Researcher: The target is an acyl-CoA thioester hydrolase from Planctomycetota, possibly just one domain of it: MSDSNEQTIALRVRYDECDPMGFVHHSNYLRYFEIGRTEFLRSSGGRYRDVEAAGLFVVVIHIDCRYRASAKYDDEIQVTTRVAKVTAAKIIHEYEIRRDGQLLVEATVTLAVIDSDGRLQRVPESLIQ

The starting design is a 63-residue minibinder: SDEEKDFYLAIKFYYLLKENPKDFEKFEEIANEFPNPEIKESYKLFIELIKDDPDFDYFFLLR

The two are predicted to dock like this:
């Protein structure tokens, strides 16, 4: 298991993720971030579904996203998820999306944890690397 | 009752947040008064959450 605070995965951009000119619709980058953080937790042996089975739910409370260039249909893109900060109340991830080394999109995402009643909960150790 | 006190403190916190959103000393005072430990912890976590982002309104997280 890697001891890094980051992980990179590769994704193939699909036709239905793009506008008629073949460019990824900006909203789909958020889905790429979600895939990235899911695989990041998996790489450390965790599973979001196990956290959810314990009655805890991760929610996104803030996204700051910068679109520097667009990915196109059939591109292979690299999604990097990095843990920037962890406190008792939140996790901050940073994302980079690249194609052949070119930075396309970068983002910062703030996550909180709630229970089934929507009450804010301490970030469980199972989510911390 | 403790439930009535929890409710009253939640309302007090809500109005403080609306009127003086940066009065963290008072937020901590109110949070420490909650009889229910789960509610107290949730409010303390909320205070930590907003300290780093004072322009963010996470009001829907208060329960």
């Amino acid at each position: 298991m890697s001891d890094s605070n980051e992980q990179t995965i590769a994704l193939r951009v699909r036709y239905d993720e793009c506008d008629p000119m073949g460019f990824v619709h900006h909203s789909n980058y958020l889905r790429y971030f979600e895939i990235g953080r899911t695989e990041f937790l998996r790489s450390s042996g965790g599973r979001y579904r196990d956290v959810e089975a314990a009655g805890l739910f991760v929610v996104v409370i803030h996204i700051d996203c910068r679109y520097r260039a667009s990915a196109k249909y059939d591109d292979e893109i690299q999604v990097t998820t990095r843990v920037a900060k962890v406190t008792a109340a939140k996790i901050i991830h940073e994302y980079e999306i690249r194609r052949d080394g070119q930075l396309l999109v970068e983002a910062t995402v703030t996550l909180a944890v709630i229970d089934s009643d929507g009450r804010l909960q301490r970030v469980p150790e199972s989510l911390i690397q | 009752s403790d439930e009535e006190k929890d409710f009253y403190l939640a309302i007090k916190f809500y109005y403080l947040l609306k009127e003086n959103p940066k009065d963290f000393e008072k937020f901590e005072e109110i949070a420490n008064e909650f009889p229910n430990p789960e509610i107290k912890e949730s409010y303390k976590l909320f205070i930590e959450l907003i300290k780093d982002d004072p322009d963010f309104d996470y009001f829907f997280l208060l329960r």

Where does it sit?

Modeller: Against the target's strands around Ile61, Lys85 and Lys90, and its loops at Ala88 to Ala89 and Gly118 to Arg122. The binder uses its third helix and the tail that follows. All structures and binding effects here are computed, not measured. Each step is compared with the parent, the best design so far.

Researcher: The first step changes the binder's glutamate 48 to alanine, aspartate 52 to glutamine and arginine 63 to glutamate. Glu48 hydrogen-bonds to target Thr87 and touches Ala89, Asp52 pairs with target Lys85 and Lys90, and Arg63 lies along target Asp117 to Arg119. Does predicted binding improve on the parent's?

Modeller: No, it declines, and the variant has no reliable placement. Removing the acid beside the target's lysines may hurt, but the substitutions can't be judged separately.

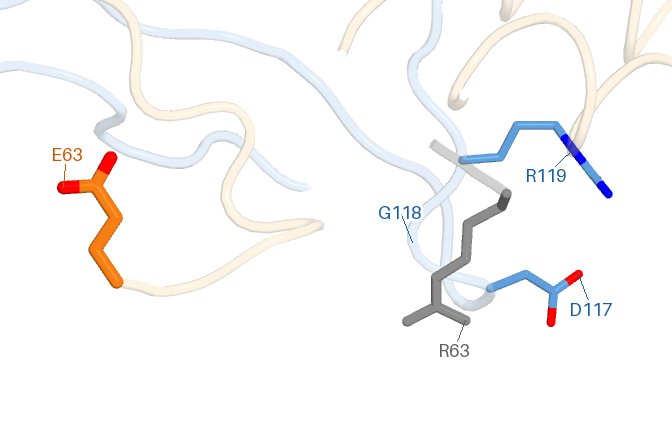
Arginine 63 to glutamate, overlaid on the parent's pose near target Asp117, Gly118 and Arg119, with the old side chain gray, the new one orange and target residues blue. The close-ups each come from a single predicted structure, whose polar contacts are dashed; the discussion ignores those that don't recur across predictions.

Researcher: Aspartate 23 to asparagine alters a binder loop residue with no lasting target contact. Is the variant predicted to be stronger or weaker?

Modeller: Neither, about on par. Asn23 also stays clear of the target, so the charge there probably matters little.

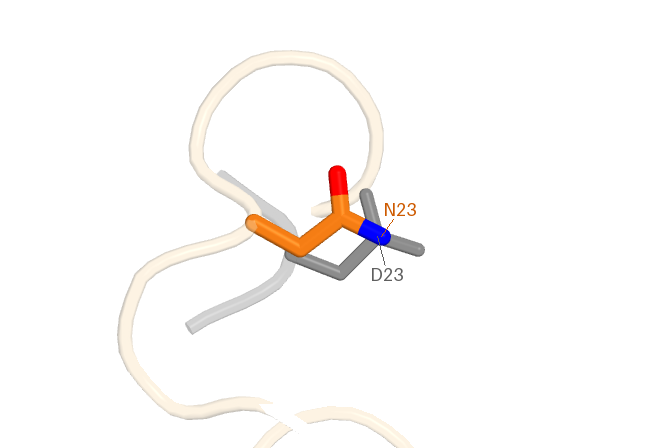
Aspartate 23 to asparagine, with no target residue close enough to draw.

Researcher: Take glutamate 41 to glycine, phenylalanine 46 to leucine and leucine 49 to asparagine. Glu41 pairs with target Arg122, Phe46 grazes target Leu120, and Leu49 rests against target Ile61, Ala89 and Lys90. Say whether this raises predicted binding.

Modeller: It doesn't; it lowers it, leaving no dependable pose. Glycine gives up a salt bridge and tends to loosen helices, while asparagine puts a polar group on a greasy patch. Either could be responsible.

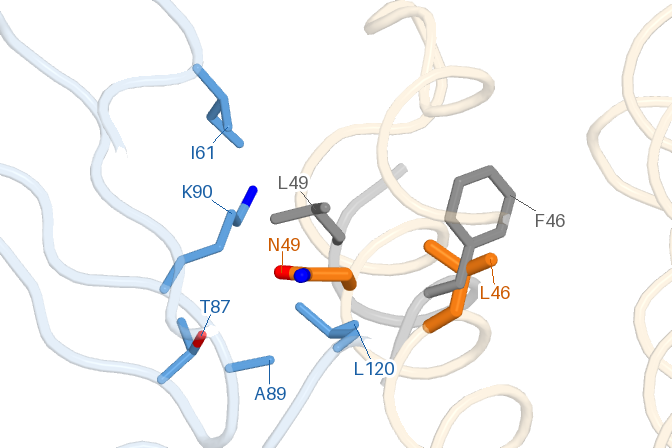
Leucine 49 to asparagine and phenylalanine 46 to leucine, with target Ile61, Thr87, Ala89, Lys90 and Leu120.

Researcher: Next are glutamate 38 to aspartate, leucine 45 to isoleucine and leucine 49 to isoleucine. Glu38 skims target Arg119, Leu45 nestles among target Ala88, Ala89 and Leu120 to Arg122, and Leu49 sits as before. Is modelled binding enhanced?

Modeller: No, essentially unaltered. Asp38 still skims Arg119, Ile45 keeps its neighbours except target Ala88, and Ile49 shifts to target Leu120. Other contacts are traded too, with binder Asp53 reaching target Lys90 and binder Tyr58 leaving target Ile61. Similar hydrophobic side chains seem tolerated, but the parent stays.

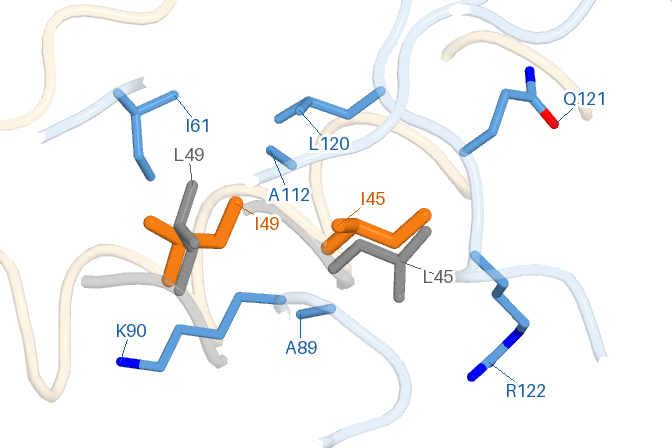
Leucines 45 and 49 to isoleucine, with target Ile61, Ala89, Lys90 and Leu120 to Arg122.

Researcher: Tighter or looser predicted binding after arginine 63 to glutamine alone? The arginine hydrogen-bonds to the backbone of target Asp117 and touches Gly118 and Arg119.

Modeller: Neither, really. Gln63 keeps only target Gly118, while binder Phe46 and Leu61 settle against target Leu120. The arginine appears dispensable, though it remains in the parent.

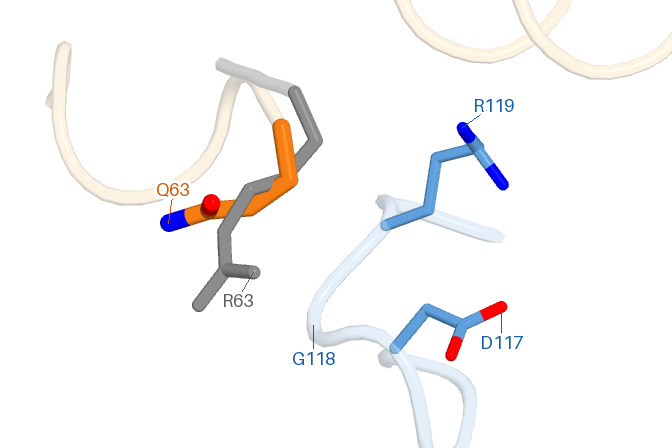
Arginine 63 to glutamine, with target Asp117, Gly118 and Arg119.

Researcher: Consider alanine 10 to glutamate, phenylalanine 46 to leucine and leucine 61 to phenylalanine. Ala10 makes no steady contact, Phe46 grazes target Leu120, and binder Leu61 only brushes target Ile61, Ile114, Gly118 and Leu120. Does predicted binding improve?

Modeller: Yes, it improves, and this becomes the parent. Glu10 forms a salt bridge with target Arg119, Leu46 meets target Leu120, and Phe61 lies against target Ile61, Ile114 and Leu120. The larger ring plausibly fills that hydrophobic patch better, though the credit is shared. The gain comes despite binder Asp52 losing target Lys85.

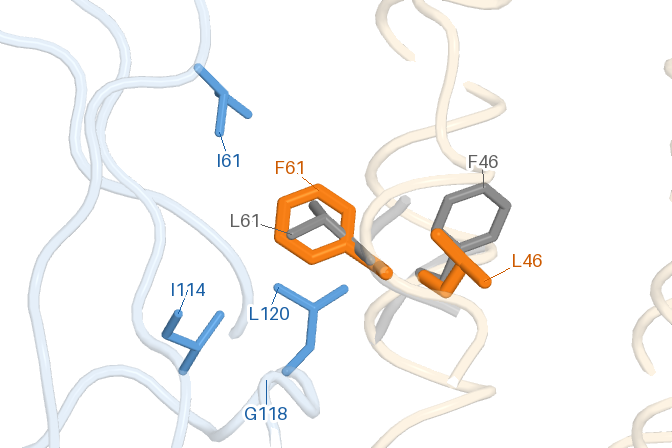
Leucine 61 to phenylalanine and phenylalanine 46 to leucine, with target Ile61, Ile114, Gly118 and Leu120.

Researcher: Now aspartate 53 to glutamine, phenylalanine 56 to isoleucine and arginine 63 to glutamine, all in the tail. Asp53 hardly reaches target His62, Phe56 leans on target Ile61, and Arg63 holds target Asp117 and Gly118. Stronger or weaker in the prediction?

Modeller: Stronger, and all three carry forward. Gln53 hydrogen-bonds to target Lys90 and Thr110, Ile56 moves to target His62, and binder Asp52 regains target Lys85. Gln63 makes no lasting contact and was neutral alone earlier, so positions 53 and 56 are likelier contributors. Glutamine's extra reach may suit these polar strand residues.

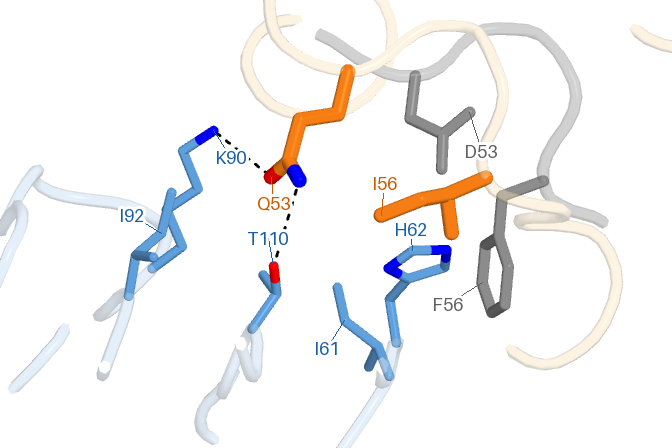
Aspartate 53 to glutamine and phenylalanine 56 to isoleucine, with target Ile61, His62, Lys90, Ile92 and Thr110.

Researcher: Serine 42, in the third helix, hydrogen-bonds to the backbone of target Leu120. Say whether serine 42 to glutamate raises predicted binding.

Modeller: It doesn't; it lowers it sharply, and no trustworthy pose emerges. In this parent, losing the hydroxyl or fitting a longer side chain so near the target's backbone may be costly.

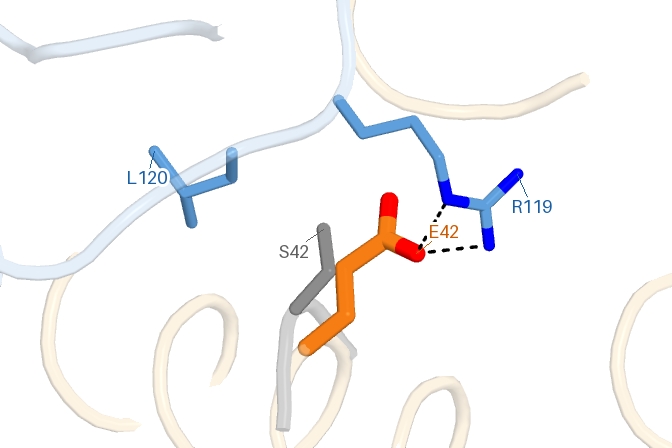
Serine 42 to glutamate, with target Arg119 and Leu120.

Researcher: This step combines phenylalanine 7 to arginine, glutamate 29 to glutamine, glutamate 38 to lysine and glutamate 48 to methionine. Only Glu48 touches the target here, lightly, at Ala88 and Ala89. Is computed binding enhanced?

Modeller: Yes, enhanced, giving a new parent. Lys38 pairs with target Asp115, and Met48 rests on target Ala88, where a nonpolar chain may fit better than an acid. Arg7 and Gln29 make no steady contact, and no single substitution can claim the gain.

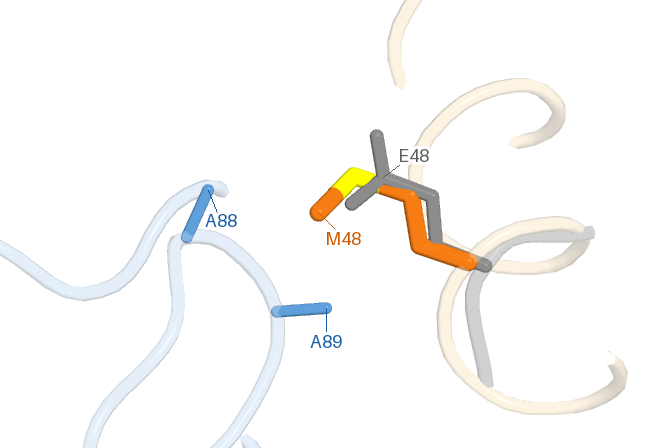
Glutamate 48 to methionine, with target Ala88 and Ala89.

Researcher: What about glutamate 10 to alanine, glutamine 53 to aspartate and phenylalanine 61 to leucine? The old residues engage the target at Arg119, at Lys90 and Thr110, and at Ile61, Ile114 and Leu120, respectively. Is predicted binding tighter or looser?

Modeller: Looser. Ala10 loses the salt bridge, and binder Leu61 only skims the hydrophobic patch. Asp53 pairs with target Lys90, but binder Asp52 lets go of target Lys85. The reverted residues seem to matter as a group.

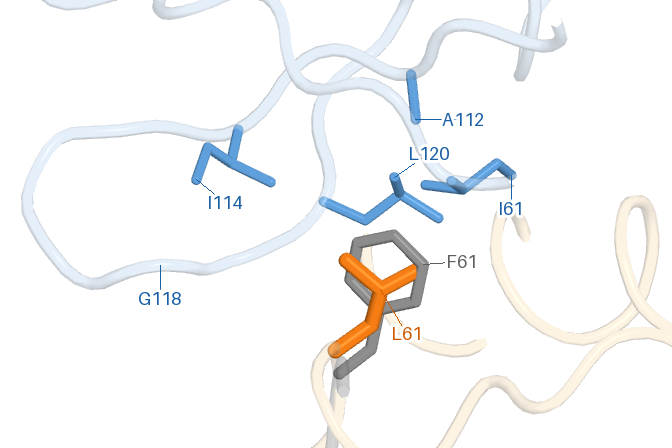
Phenylalanine 61 to leucine, with target Ile61, Ala112, Ile114, Gly118 and Leu120.

Researcher: Suppose glutamine 53 to aspartate and phenylalanine 61 to leucine, from those same contacts, come with isoleucine 56 to glycine. Ile56 touches target His62. Does modelled binding improve?

Modeller: No, it declines. Asp53 and Gly56 hold nothing steadily, and binder Leu61 keeps only target Leu120. New hydrogen bonds from binder Gln63 to the target's backbone apparently don't make up for a tail that covers less of the strands.

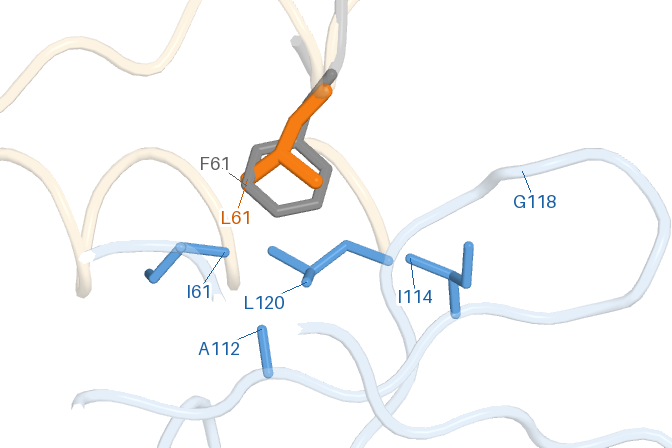
Phenylalanine 61 to leucine, beside target Ile61, Ala112, Ile114, Gly118 and Leu120.

Researcher: Next come lysine 38 to arginine, serine 42 to valine and aspartate 52 to tyrosine. Lys38 pairs with target Asp115, Ser42 bonds to target Leu120's backbone, and Asp52 bridges target Lys85 and Lys90. Is this predicted to be a stronger or weaker binder?

Modeller: Much weaker, with no credible placement. Arginine keeps its position's charge, so suspicion falls more on valine, which lacks the hydroxyl, and tyrosine, which puts an uncharged ring by the target's lysines.

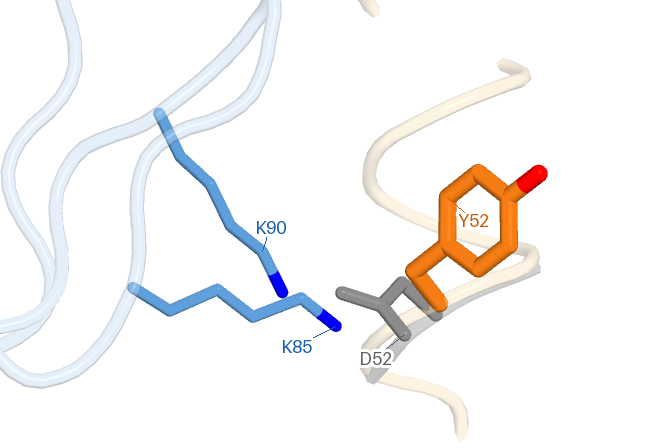
Aspartate 52 to tyrosine, overlaid on the parent's pose, with target Lys85 and Lys90.

Researcher: Serine 42 to glutamate returns on the current parent, where the serine still bonds to target Leu120's backbone. Say whether it raises predicted binding.

Modeller: It doesn't; it lowers it. This time Glu42 has a pose, lying against target Arg119 and Leu120 and forming a salt bridge with the arginine. Here that seems not to repay the lost backbone bond.

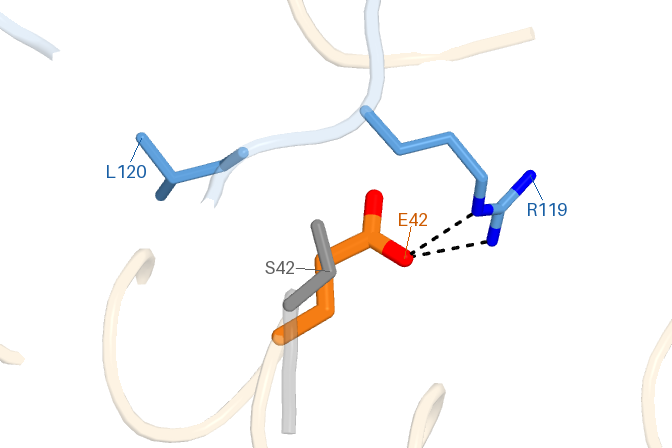
Serine 42 to glutamate, beside target Arg119 and Leu120.

Researcher: Take tyrosine 14 to lysine, phenylalanine 59 to threonine and phenylalanine 60 to methionine. None of these binder aromatics has a steady target contact. Is predicted binding enhanced?

Modeller: Yes, enhanced, and all three are kept. Met60 reaches target Val59 and binder Ser42 sits closer against target Leu120, while Lys14 and Thr59 stay unengaged. Flexible methionine may suit the hydrophobic strand, but these small contact changes don't fully explain the gain.

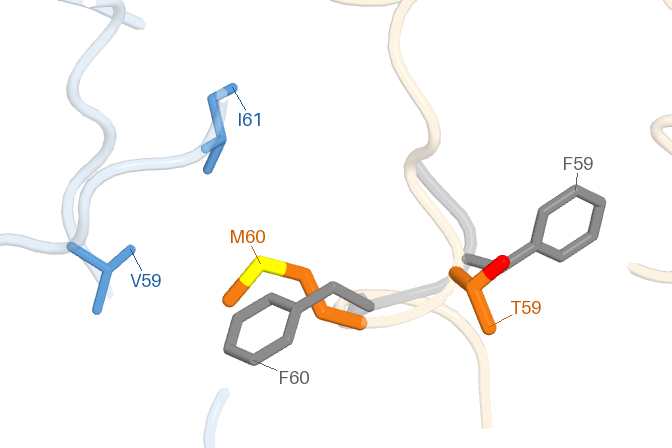
Phenylalanine 60 to methionine and phenylalanine 59 to threonine, with target Val59 and Ile61.

Researcher: Now leucine 45 to histidine, leucine 46 to isoleucine and aspartate 52 to threonine. Leu45 sits between the target's loops, Leu46 touches target Leu120, and Asp52 holds target Lys85 and Lys90. Tighter or looser, as modelled?

Modeller: Far looser, without a convincing pose. Histidine brings a polar ring into a snug site, and threonine removes the charge facing the lysines. Either could disrupt docking, and isoleucine's share is unknown.

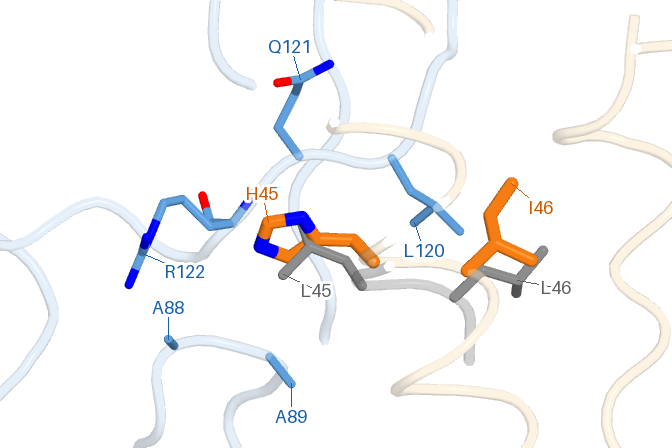
Leucine 45 to histidine and leucine 46 to isoleucine, with target Ala88, Ala89 and Leu120 to Arg122.

Researcher: Binder Gln63 only brushes target Arg119. Does glutamine 63 to tyrosine improve predicted binding?

Modeller: No, it is on a par. Tyr63 finds no lasting partner, which fits a chain end that contributes little. Glutamine stays.

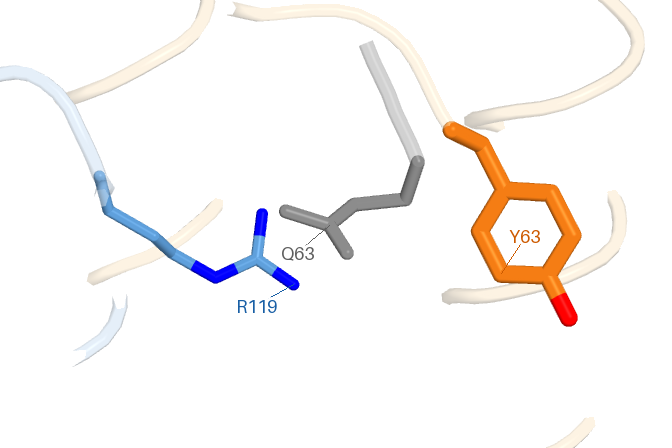
Glutamine 63 to tyrosine, with target Arg119.

Researcher: Consider isoleucine 39 to leucine, leucine 46 to aspartate, leucine 49 to phenylalanine and methionine 60 to phenylalanine. On the target, Ile39 touches Arg119, Leu46 touches Leu120, Leu49 meets Ala89, Lys90 and Leu120, and Met60 meets Val59. Is the variant expected to be stronger or weaker?

Modeller: Much weaker, and it can't be placed reliably. Aspartate would set a charge against target Leu120, and Phe49 may crowd the helix face, though neither is tested alone.

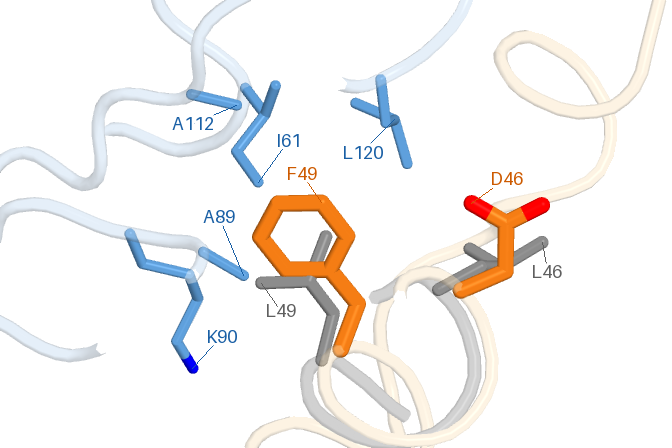
Leucine 49 to phenylalanine and leucine 46 to aspartate, with target Ile61, Ala89, Lys90, Ala112 and Leu120.

Researcher: Serine 42 to glutamate comes up on this parent too, where the serine both bonds to and rests against target Leu120. Say whether it raises predicted binding.

Modeller: It does, and Glu42 is kept. It again touches target Arg119 and Leu120, with a salt bridge to the arginine. Binder Gln63 now hydrogen-bonds to that arginine, while binder Ile39 and Leu46 lose their contacts. Glu42's own contacts match those of its previous, unfavorable appearance, so they don't explain the reversal. The parents differ only at 14, 59 and 60, which suggests its value depends on the rest of the binder.

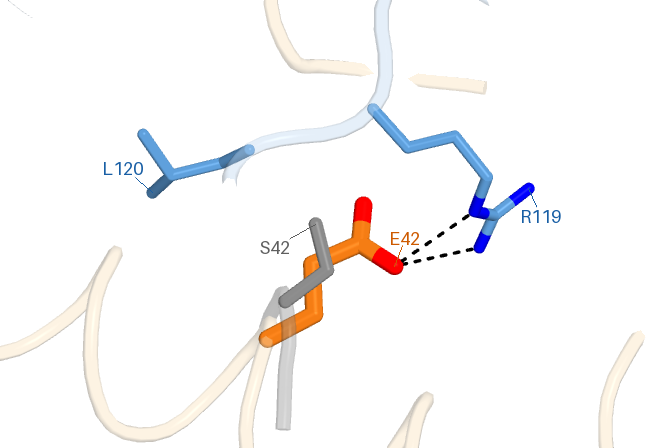
Serine 42 to glutamate, shown with target Arg119 and Leu120.

Researcher: Then aspartate 52 to glutamate, glutamine 53 to valine, isoleucine 56 to tyrosine and methionine 60 to valine. On the target, Asp52 pairs with Lys85 and Lys90, Gln53 bonds to Lys90 and Thr110, Ile56 touches His62 and Thr110, and Met60 touches Ile61. Is computed binding enhanced?

Modeller: No, greatly diminished. Glu52 keeps only target Lys90, Val53 trades hydrogen bonds for contact with target Ile61 and His62, Tyr56 moves onto that isoleucine, and Val60 disengages. Binder Phe61 slips from target Ile61 to Val59, and binder Leu45 loses target Leu120. The tail seems to rearrange at the expense of its polar anchors.

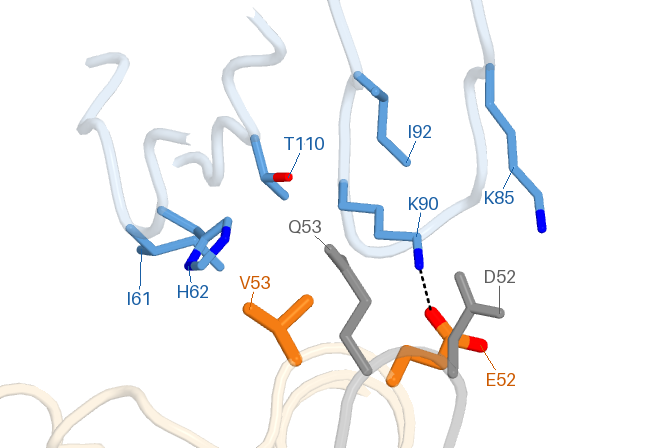
Glutamine 53 to valine and aspartate 52 to glutamate, with target Ile61, His62, Lys85, Lys90, Ile92 and Thr110.

Researcher: Which design is best overall?

Modeller: The parent that gained Glu42, predicted to bind far better than the start, with a confidently modelled interface: SDEEKDRYLEIKFKYLLKENPKDFEKFEQIANEFPNPKIKEEYKLLIMLIKDQPDIDYTMFLQ

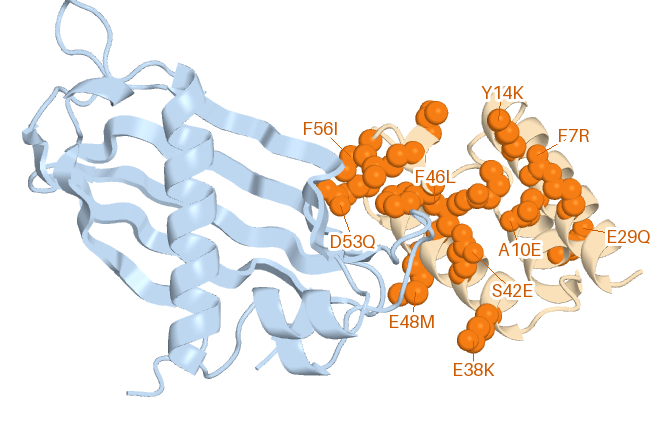
The final complex, with the target pale blue, the binder pale orange and side chains that differ from the start as orange spheres.

Researcher: What does this target want from a binder?

Modeller: The predictions favor a hydrophobic centre ringed by acids. Binder Leu45 and Leu49, or similar aliphatic residues, cover target Ala89 and Leu120, with Met48 beside target Ala88. In the tail, Phe61 covers target Ile61, Ile114 and Leu120, flanked by Ile56 and Met60, while Gln53 supplies hydrogen bonds to target Lys90 and Thr110.

Around these, binder Asp52 faces target Lys85 and Lys90, Glu41 faces target Arg122, and Glu10 faces target Arg119. Glutamate at 42 joins that last pairing but is favored only in the latest background. Binder positions 23 and 63 seem to matter little.

The predictions disfavor variants that put polar residues at 45, 46 or 49, replace Asp52, or give up Gln53 and Phe61. Those warnings come from combined substitutions, so they are firmer for the patterns than for any one residue.